Researcher: The target is a universal stress protein from Actinocatenispora.

Target sequence: MERIPPFIVVGIDGEESSIAALRWAVPEAWAHRARVLAVHAYSEPVVGDATMMPPDTFAHAEEVQRCALEWRDTALAALPEYPEAEVEVQVRLGPAGPVLTEAACGALLLVVGSHGRHPLHRLVYGSVSHYCVGHAPCPVVAVPFHRARVDAVR

Starting minibinder: EDEEEKRLEQMKFLFKILKSKGFSEEEIEEIEEEIDEKYEKGSKAVEIKIRDEFDDEVIIFFPFNPLRLR

In silico complex, binder last:
Amino acid sequence: MERIPPFIVVGIDGEESSIAALRWAVPEAWAHRARVLAVHAYSEPVVGDATMMPPDTFAHAEEVQRCALEWRDTALAALPEYPEAEVEVQVRLGPAGPVLTEAACGALLLVVGSHGRHPLHRLVYGSVSHYCVGHAPCPVVAVPFHRARVDAVR
Amino acid sequence: EDEEEKRLEQMKFLFKILKSKGFSEEEIEEIEEEIDEKYEKGSKAVEIKIRDEFDDEVIIFFPFNPLRLR
């Protein structure tokens, strides 16, 4: 590969904290000529009947992709001063930790949303951050949600 | 393999971001010192808690020593 622009990975899942993470990352990626790869880890559709045919994974992936694009568009709508920011969206099947760390290969930074204050800090901290502490190929930033920047988007 | 250069590039990028977010050179030096101290004490991975411009806690995880290859 001859020249790959520098990039950062942002984990998105539709929660306000992941949208905040994307809003945190995009202005900085633009300012420093880096691209943003927004990655969503998703699960297989539920299959609960022994006579059920295998799920249509193609249609499910397309639906997940549309949702992830909407999350990106929501984040970018709050950032009108960066209309040309290059934000690619990918959806990948699998648990979030492995999906995000694999996507971050070659990346400068991995950014994820976190719950804000402390009431469930251990739960959020233990799921994605625990895996990333042992496996990420780059620094990981966890961005909180509890701030008024969501109100500024109204 | 130039792992040290890659890690330095990652750290340079991160610190440029922190500077853009309002962190002073002194605050960045304090973060570097804290990282170095924790790895000198034998940590394999380091968590740094910082406050952003909205007084929210941002957590930065370093899954390897970004200042050294050892």

Modeller: All structures and outcomes here are computed, with predicted complexes judged at their interface rather than measured.

Researcher: What does E9A+I17E+F62N do? In the binder's first helix, E9 rests against target L108 and I17 against target W24 and E28, while F62, in its second strand, covers target P139.

Modeller: It is predicted to bind far worse than the starting design, and no reliable complex emerges. Two hydrophobic side chains turn polar, and E17 may be repelled by target E28, though their effects can't be separated.

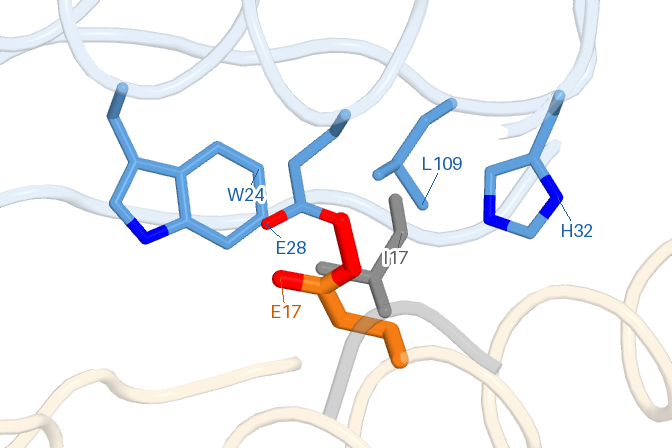
I17E near target W24, E28, H32 and L109, with the old side chain gray, the new one orange and target residues blue. These views use one predicted model apiece and draw its polar contacts as dashes; only those that persist from model to model count as bonds in the text.

Researcher: And E9F+I17F+E40R? E9 and I17 have those same partners, and E40, in the second helix, has no stable target contact.

Modeller: Predicted affinity is lower. Both phenylalanines keep their predecessors' partners and R40 finds none, while binder Q10 loses its hydrogen bond to target P137's backbone. The rings may unsettle the helix without reaching anything new.

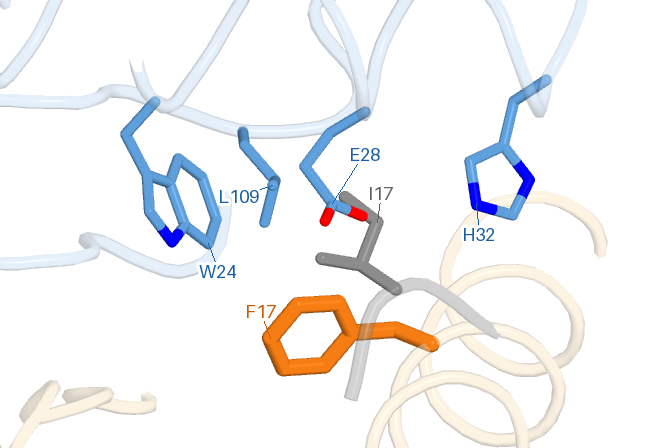
I17F beside target W24, E28, H32 and L109.

Researcher: Next is L14H+A45F+P63F. Helical L14 grazes target L109, P139 and V141; A45, in the first strand, grazes target V133; and P63, ending the second, sits against target A136 and C138.

Modeller: This is computed to be highly unfavorable, with no dependable docking. Histidine may suit its nonpolar surroundings poorly, and phenylalanine may not fit proline's compact site.

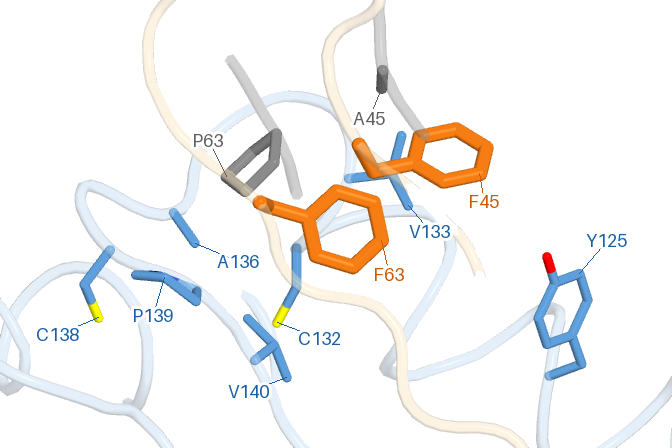
P63F and A45F laid onto the earlier design's pose, near target V133, A136 and C138.

Researcher: What about I60E+P63N+F64L? I60 lies against target V141, P63 against target A136 and C138, and loop residue F64 against target P137 and C138.

Modeller: The variant is inferior by the score. The binder repositions: E60 hydrogen-bonds to target Y125 and the A142 backbone, N63 bonds to the A136 backbone, and L64 meets P139. These polar contacts apparently don't repay the lost nonpolar packing.

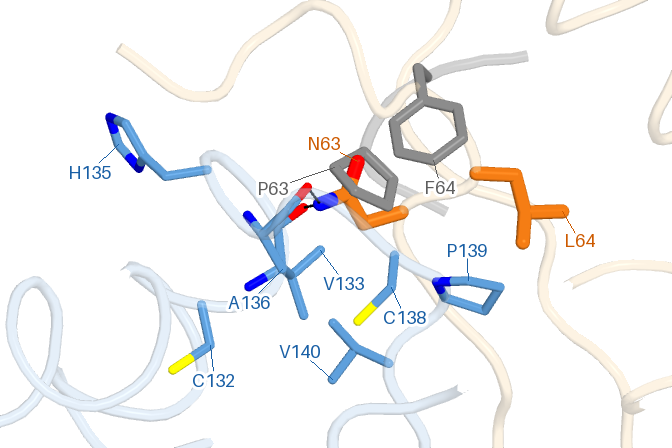
P63N and F64L near target A136, C138 and P139.

Researcher: How does I59E+F61M+F62E fare? I59 and F61 pair backbone to backbone with target A142 and V140. F61 also touches target Y125, S129 and V133, and F62 covers P139.

Modeller: It is much less likely to bind, by the model. Both glutamates lack steady partners, and M61 only brushes target Y125. The strand pairing disappears, probably because it needs hydrophobic side chains to support it.

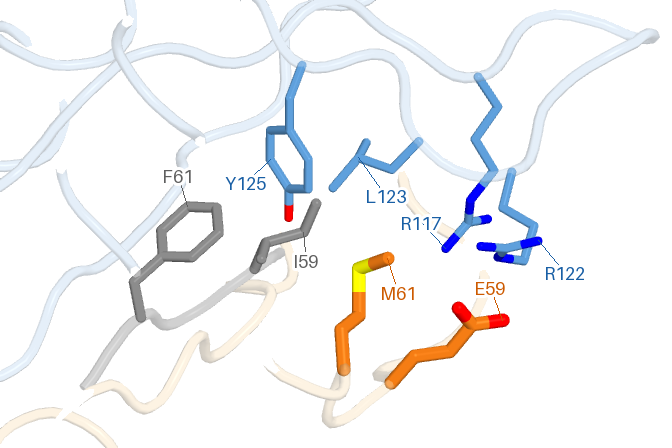
F61M and I59E near target L123 and Y125, with the old binder laid onto the new pose.

Researcher: Consider Q10V+S20K+E47W. Q10 hydrogen-bonds to the backbone of target A107 and P137, helical S20 to target E28, and strand residue E47 to target Y125.

Modeller: Predicted affinity drops. K20 makes a salt bridge with target E28, but W47 has no lasting contact, and V10 only leans on target L108 and P139. Valine's side chain cannot donate hydrogen bonds, which may contribute.

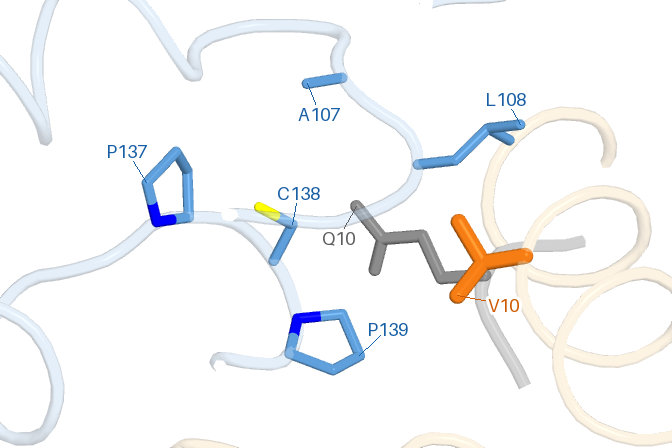
Q10V among target A107, L108, P137 and P139.

Researcher: And E9W+F54V+E57R? E9 touches target L108, loop residue F54 lies along target R149, and E57 skims target P144.

Modeller: That combination is computed to be unfavorable. W9 reaches target R3 as well as L108, and R57 stays marginal, but V54 loses R149. An aromatic ring against arginine may be worth keeping.

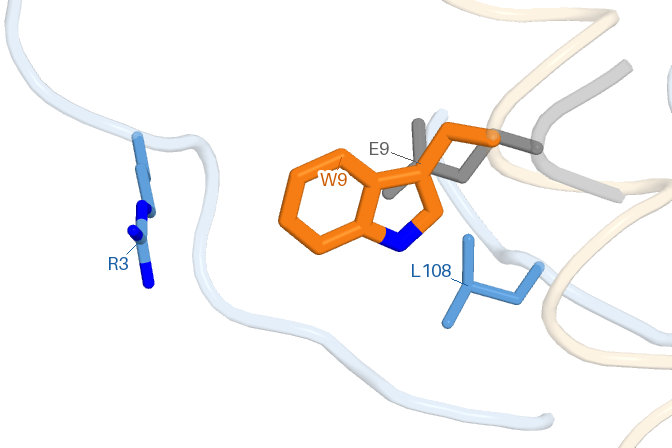
E9W with target R3 and L108.

Researcher: What happens with F13L+K16I+F54V? In the first helix, F13 nestles among target I8, H32, A34, L108 and L109, and K16 touches H32. F54 meets target R149.

Modeller: Predicted binding is far worse, and the binder can't be placed with confidence. Leucine may underfill the hollow around F13, although the other mutations could share the blame.

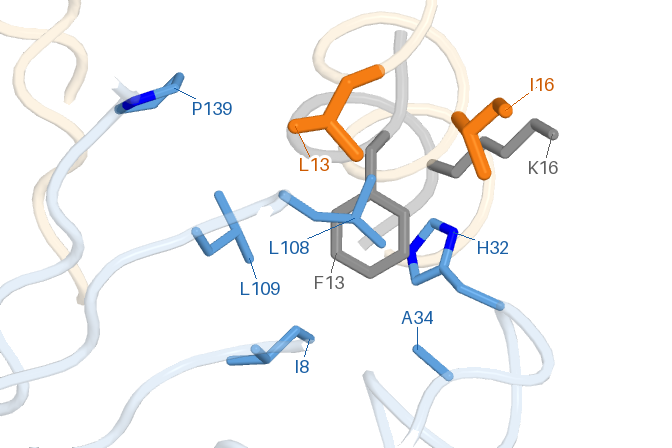
F13L and K16I near target H32, L108 and L109.

Researcher: Take Q10N+S20Y+D56G. Q10 bonds to the backbone of target A107 and P137, S20 to target E28, and D56, starting the second strand, touches target P144.

Modeller: By the score it is inferior. N10 contacts target L108 and P139 without those bonds, Y20 trades E28 for A31 and H32, and G56 just brushes H146. The lost hydrogen bonds could explain it.

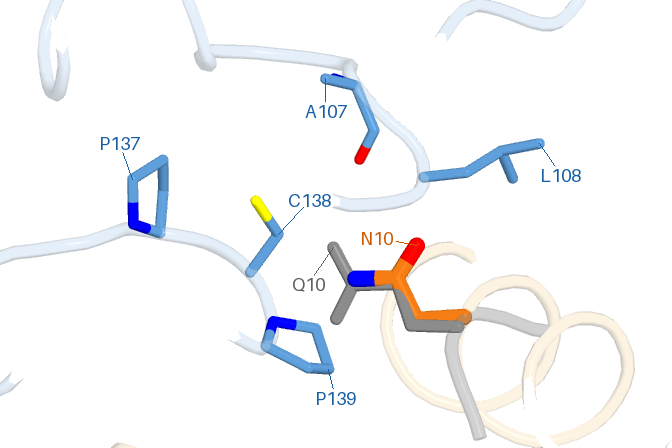
Q10N near target A107, L108, P137 and P139.

Researcher: And Q10V+F13H+P63K? Q10 makes those backbone bonds, F13 fills the hollow by target L108 and L109, and P63 meets target A136 and C138.

Modeller: The model finds binding much less likely and offers no trustworthy arrangement. Putting polar histidine and charged lysine into largely nonpolar sites is a plausible cause.

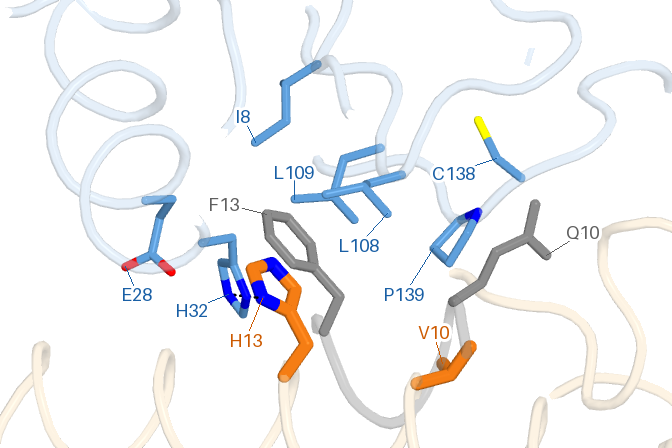
F13H and Q10V near target H32, L108, L109 and P139.

Researcher: What of Q10R+E47V+F54S? The original residues engage the target's A107 and P137 backbone, Y125 and R149, respectively.

Modeller: It is predicted to bind worse. R10 preserves the backbone bonds, but V47 and S54 lose their partners and the binder sits differently. Holding those bonds at position 10 seems insufficient.

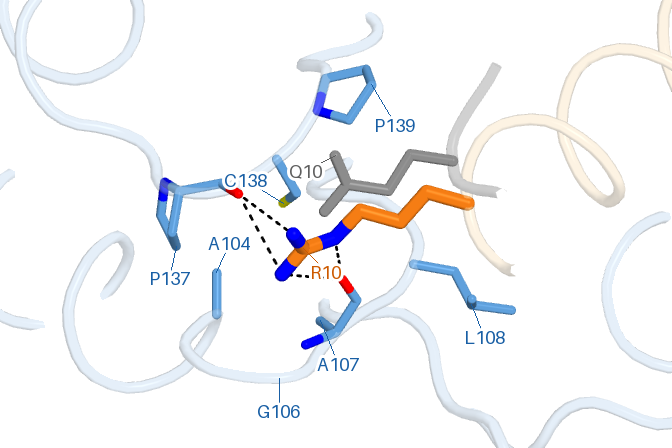
Q10R with target A107, L108, P137 and C138.

Researcher: Now E9W+A45Y+D56E. E9 touches target L108, A45 hardly reaches target V133, and D56 rests on target P144.

Modeller: Predicted affinity is higher, and this becomes the incumbent. W9 lies on target L108, Y45 presses against V133, and E56 moves to H146. As the binder resettles, its I17 gains target L109, V58 gains W24, and K6 bonds to the P137 backbone, while Q10 releases A107. Better coverage of hydrophobic surface may be responsible, but no mutation is isolated, and E9W also appeared in an inferior variant.

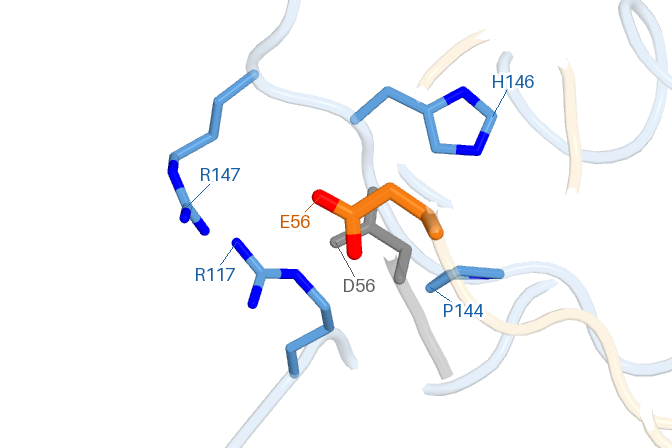
D56E near target P144 and H146.

Researcher: On that background, what does I17F+E57P+I59T do? I17 now touches target E28 and L109, E57 skims target P144, and I59 pairs with target A142's backbone.

Modeller: It is computed to be strongly unfavorable. T59 keeps the pairing and P57 stays peripheral, but F17 leaves its partners for target W24, and binder I60 loses target V141. The bulkier ring may disturb how helix and strand sit together.

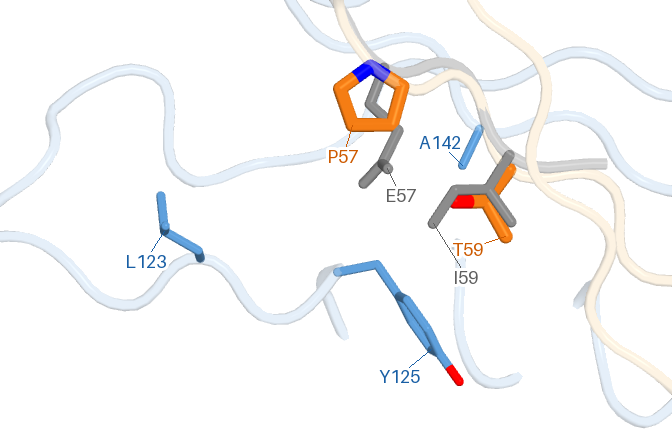
I59T and E57P near target L123, Y125 and A142.

Researcher: And I17F+E57P+V58I? I17 and E57 start as before, and strand residue V58 touches target W24.

Modeller: Predicted affinity is far below the incumbent's. I58 keeps target W24 and F17 again turns to it, while the binder slides and its K6 and Q10 lose their bonds to target P137. Suspicion falls on the shared mutations, I17F and E57P.

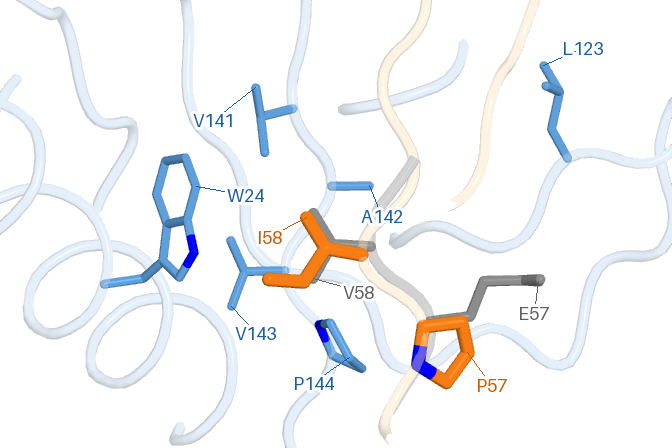
V58I and E57P near target W24, V143 and P144.

Researcher: How about F13V+I50W+P63Y? F13 contacts target H32, L108 and L109; I50, in the first strand, grazes target W24; and P63 sits on target C138 and P139.

Modeller: The variant is markedly inferior by the score. V13 retains only target L108, W50 finds no steady partner, and Y63 merely skirts the stretch from V133 to C138. Valine looks too small for its site, and tyrosine too large.

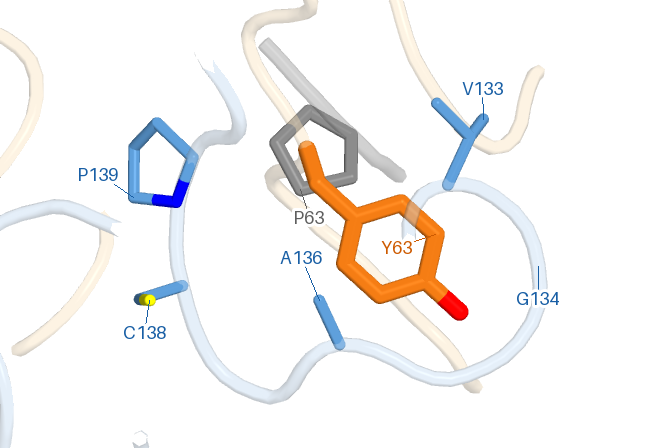
P63Y near target V133, A136, C138 and P139.

Researcher: Next, Q10N+I59T+R68P. Q10 bonds to target P137's backbone and touches P139, I59 pairs with target A142, and R68, in the tail, has no stable contact.

Modeller: This is more likely to bind, by the model, and becomes the incumbent. N10 and T59 preserve the old contacts, and P68 lightly touches target C105 and P137. Binder K6 loses its bond, but N65 now hydrogen-bonds to the backbone of target V133 and G134. Proline may stiffen the tail into position, though that isn't isolated. Q10N and I59T each appeared in inferior variants, so context seems to matter.

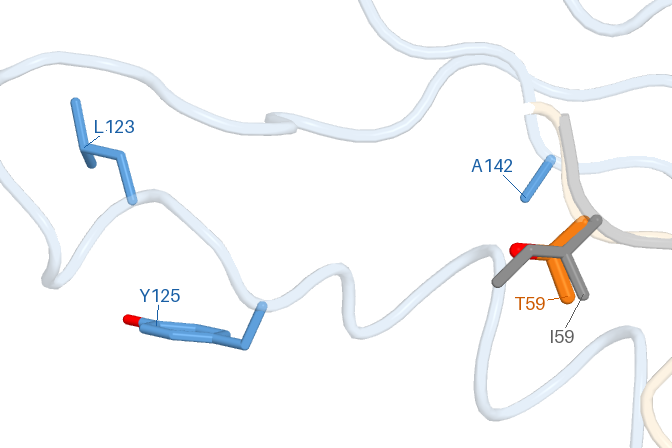
I59T near target L123, Y125 and A142.

Researcher: What about I17F+S20Y+E32D? I17 rests on target L109, S20 grazes target E28, and binder E32, in the second helix, has no regular partner.

Modeller: It is predicted to bind worse. F17 exchanges target L109 for W24, E28 and H32, Y20 meets A31, and D32 stays unengaged. Binder I60 and F62 lose target V141 and P139, suggesting that extra bulk on the helix costs the strand its fit.

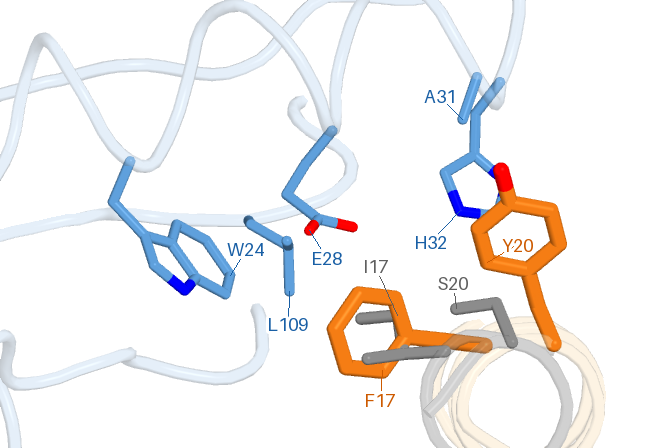
I17F and S20Y near target W24, E28, A31 and H32.

Researcher: And S43E+E56I+E57P? Loop residue S43 has no steady contact, E56 touches target H146 and A148, and E57 skims target P144.

Modeller: Predicted affinity is essentially unchanged, so the incumbent stays. I56 keeps target H146, while E43 and P57 contribute little contact. This edge seems tolerant, which makes I17F the likelier problem where it accompanied E57P.

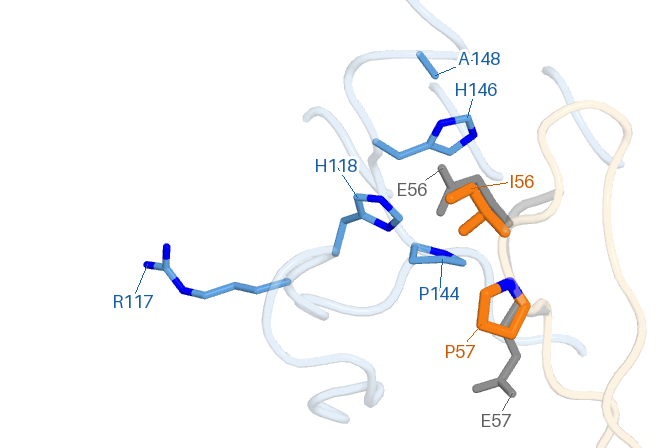
E56I and E57P near target P144, H146 and A148.

Researcher: What does F13N+K21Y+D52A do? F13 lies among target H32, L108 and L109, helical K21 forms a salt bridge with target E28, and strand residue D52 grazes target W24.

Modeller: It is computed to be very unfavorable. N13 keeps only target L108, Y21 replaces the salt bridge with a hydrogen bond, and A52 remains marginal. Binder N65 also loses its bonds to target V133 and G134. Emptying the hollow at F13 probably contributes.

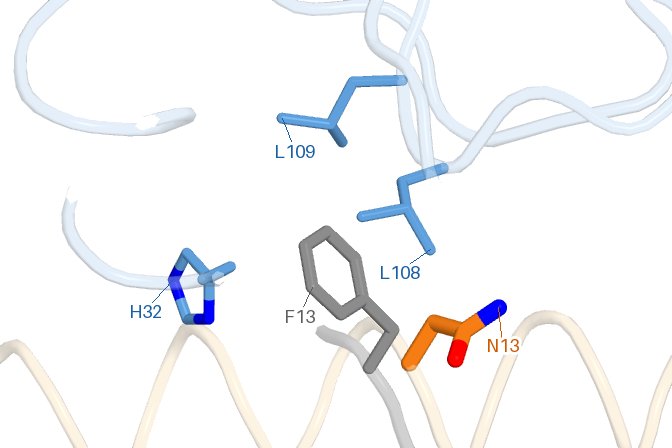
F13N with target H32, L108 and L109.

Researcher: Which design is best overall?

Modeller: The one carrying E9W+Q10N+A45Y+D56E+I59T+R68P, which has a confidently modelled interface and is predicted to bind far better than the start.

Its sequence: EDEEEKRLWNMKFLFKILKSKGFSEEEIEEIEEEIDEKYEKGSKYVEIKIRDEFDEEVTIFFPFNPLPLR

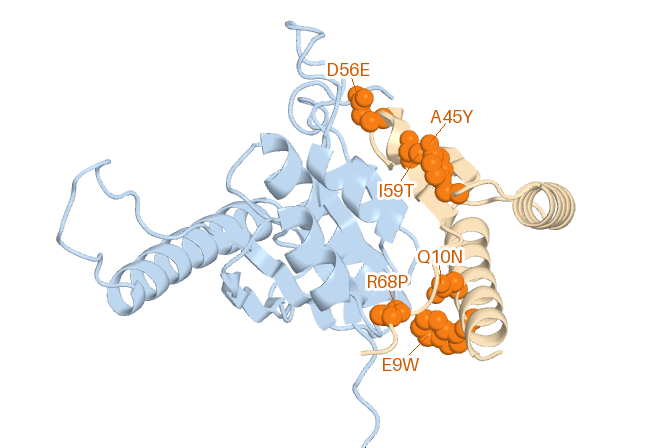
The whole final complex, with the target pale blue, the binder pale orange and side chains that differ from the start as orange spheres.

Researcher: What does this target want from a binder?

Modeller: The predictions favor a strand pairing through binder positions 59 and 61 with target A142 and V140, supported by hydrophobic side chains: V58 on target W24, I60 on V141, F61 on V133 and F62 on P139. Compact P63 fits against target C138 and P139, and polar N65 bonds to the backbone around G134.

On the helix, they favor phenylalanine at 13 and isoleucine at 17 against target L109, a hydrogen-bond donor at 10 for the P137 backbone, and lysine at 21 opposite E28. Aromatic residues at binder positions 9, 45 and 54 cover target L108, V133 and R149, while 43, 56 and 57 appear permissive.

They disfavor smaller or polar residues at 13, phenylalanine at 17, replacing P63, and acidic residues within the paired strand. Since the mutations came in groups, each preference remains an inference.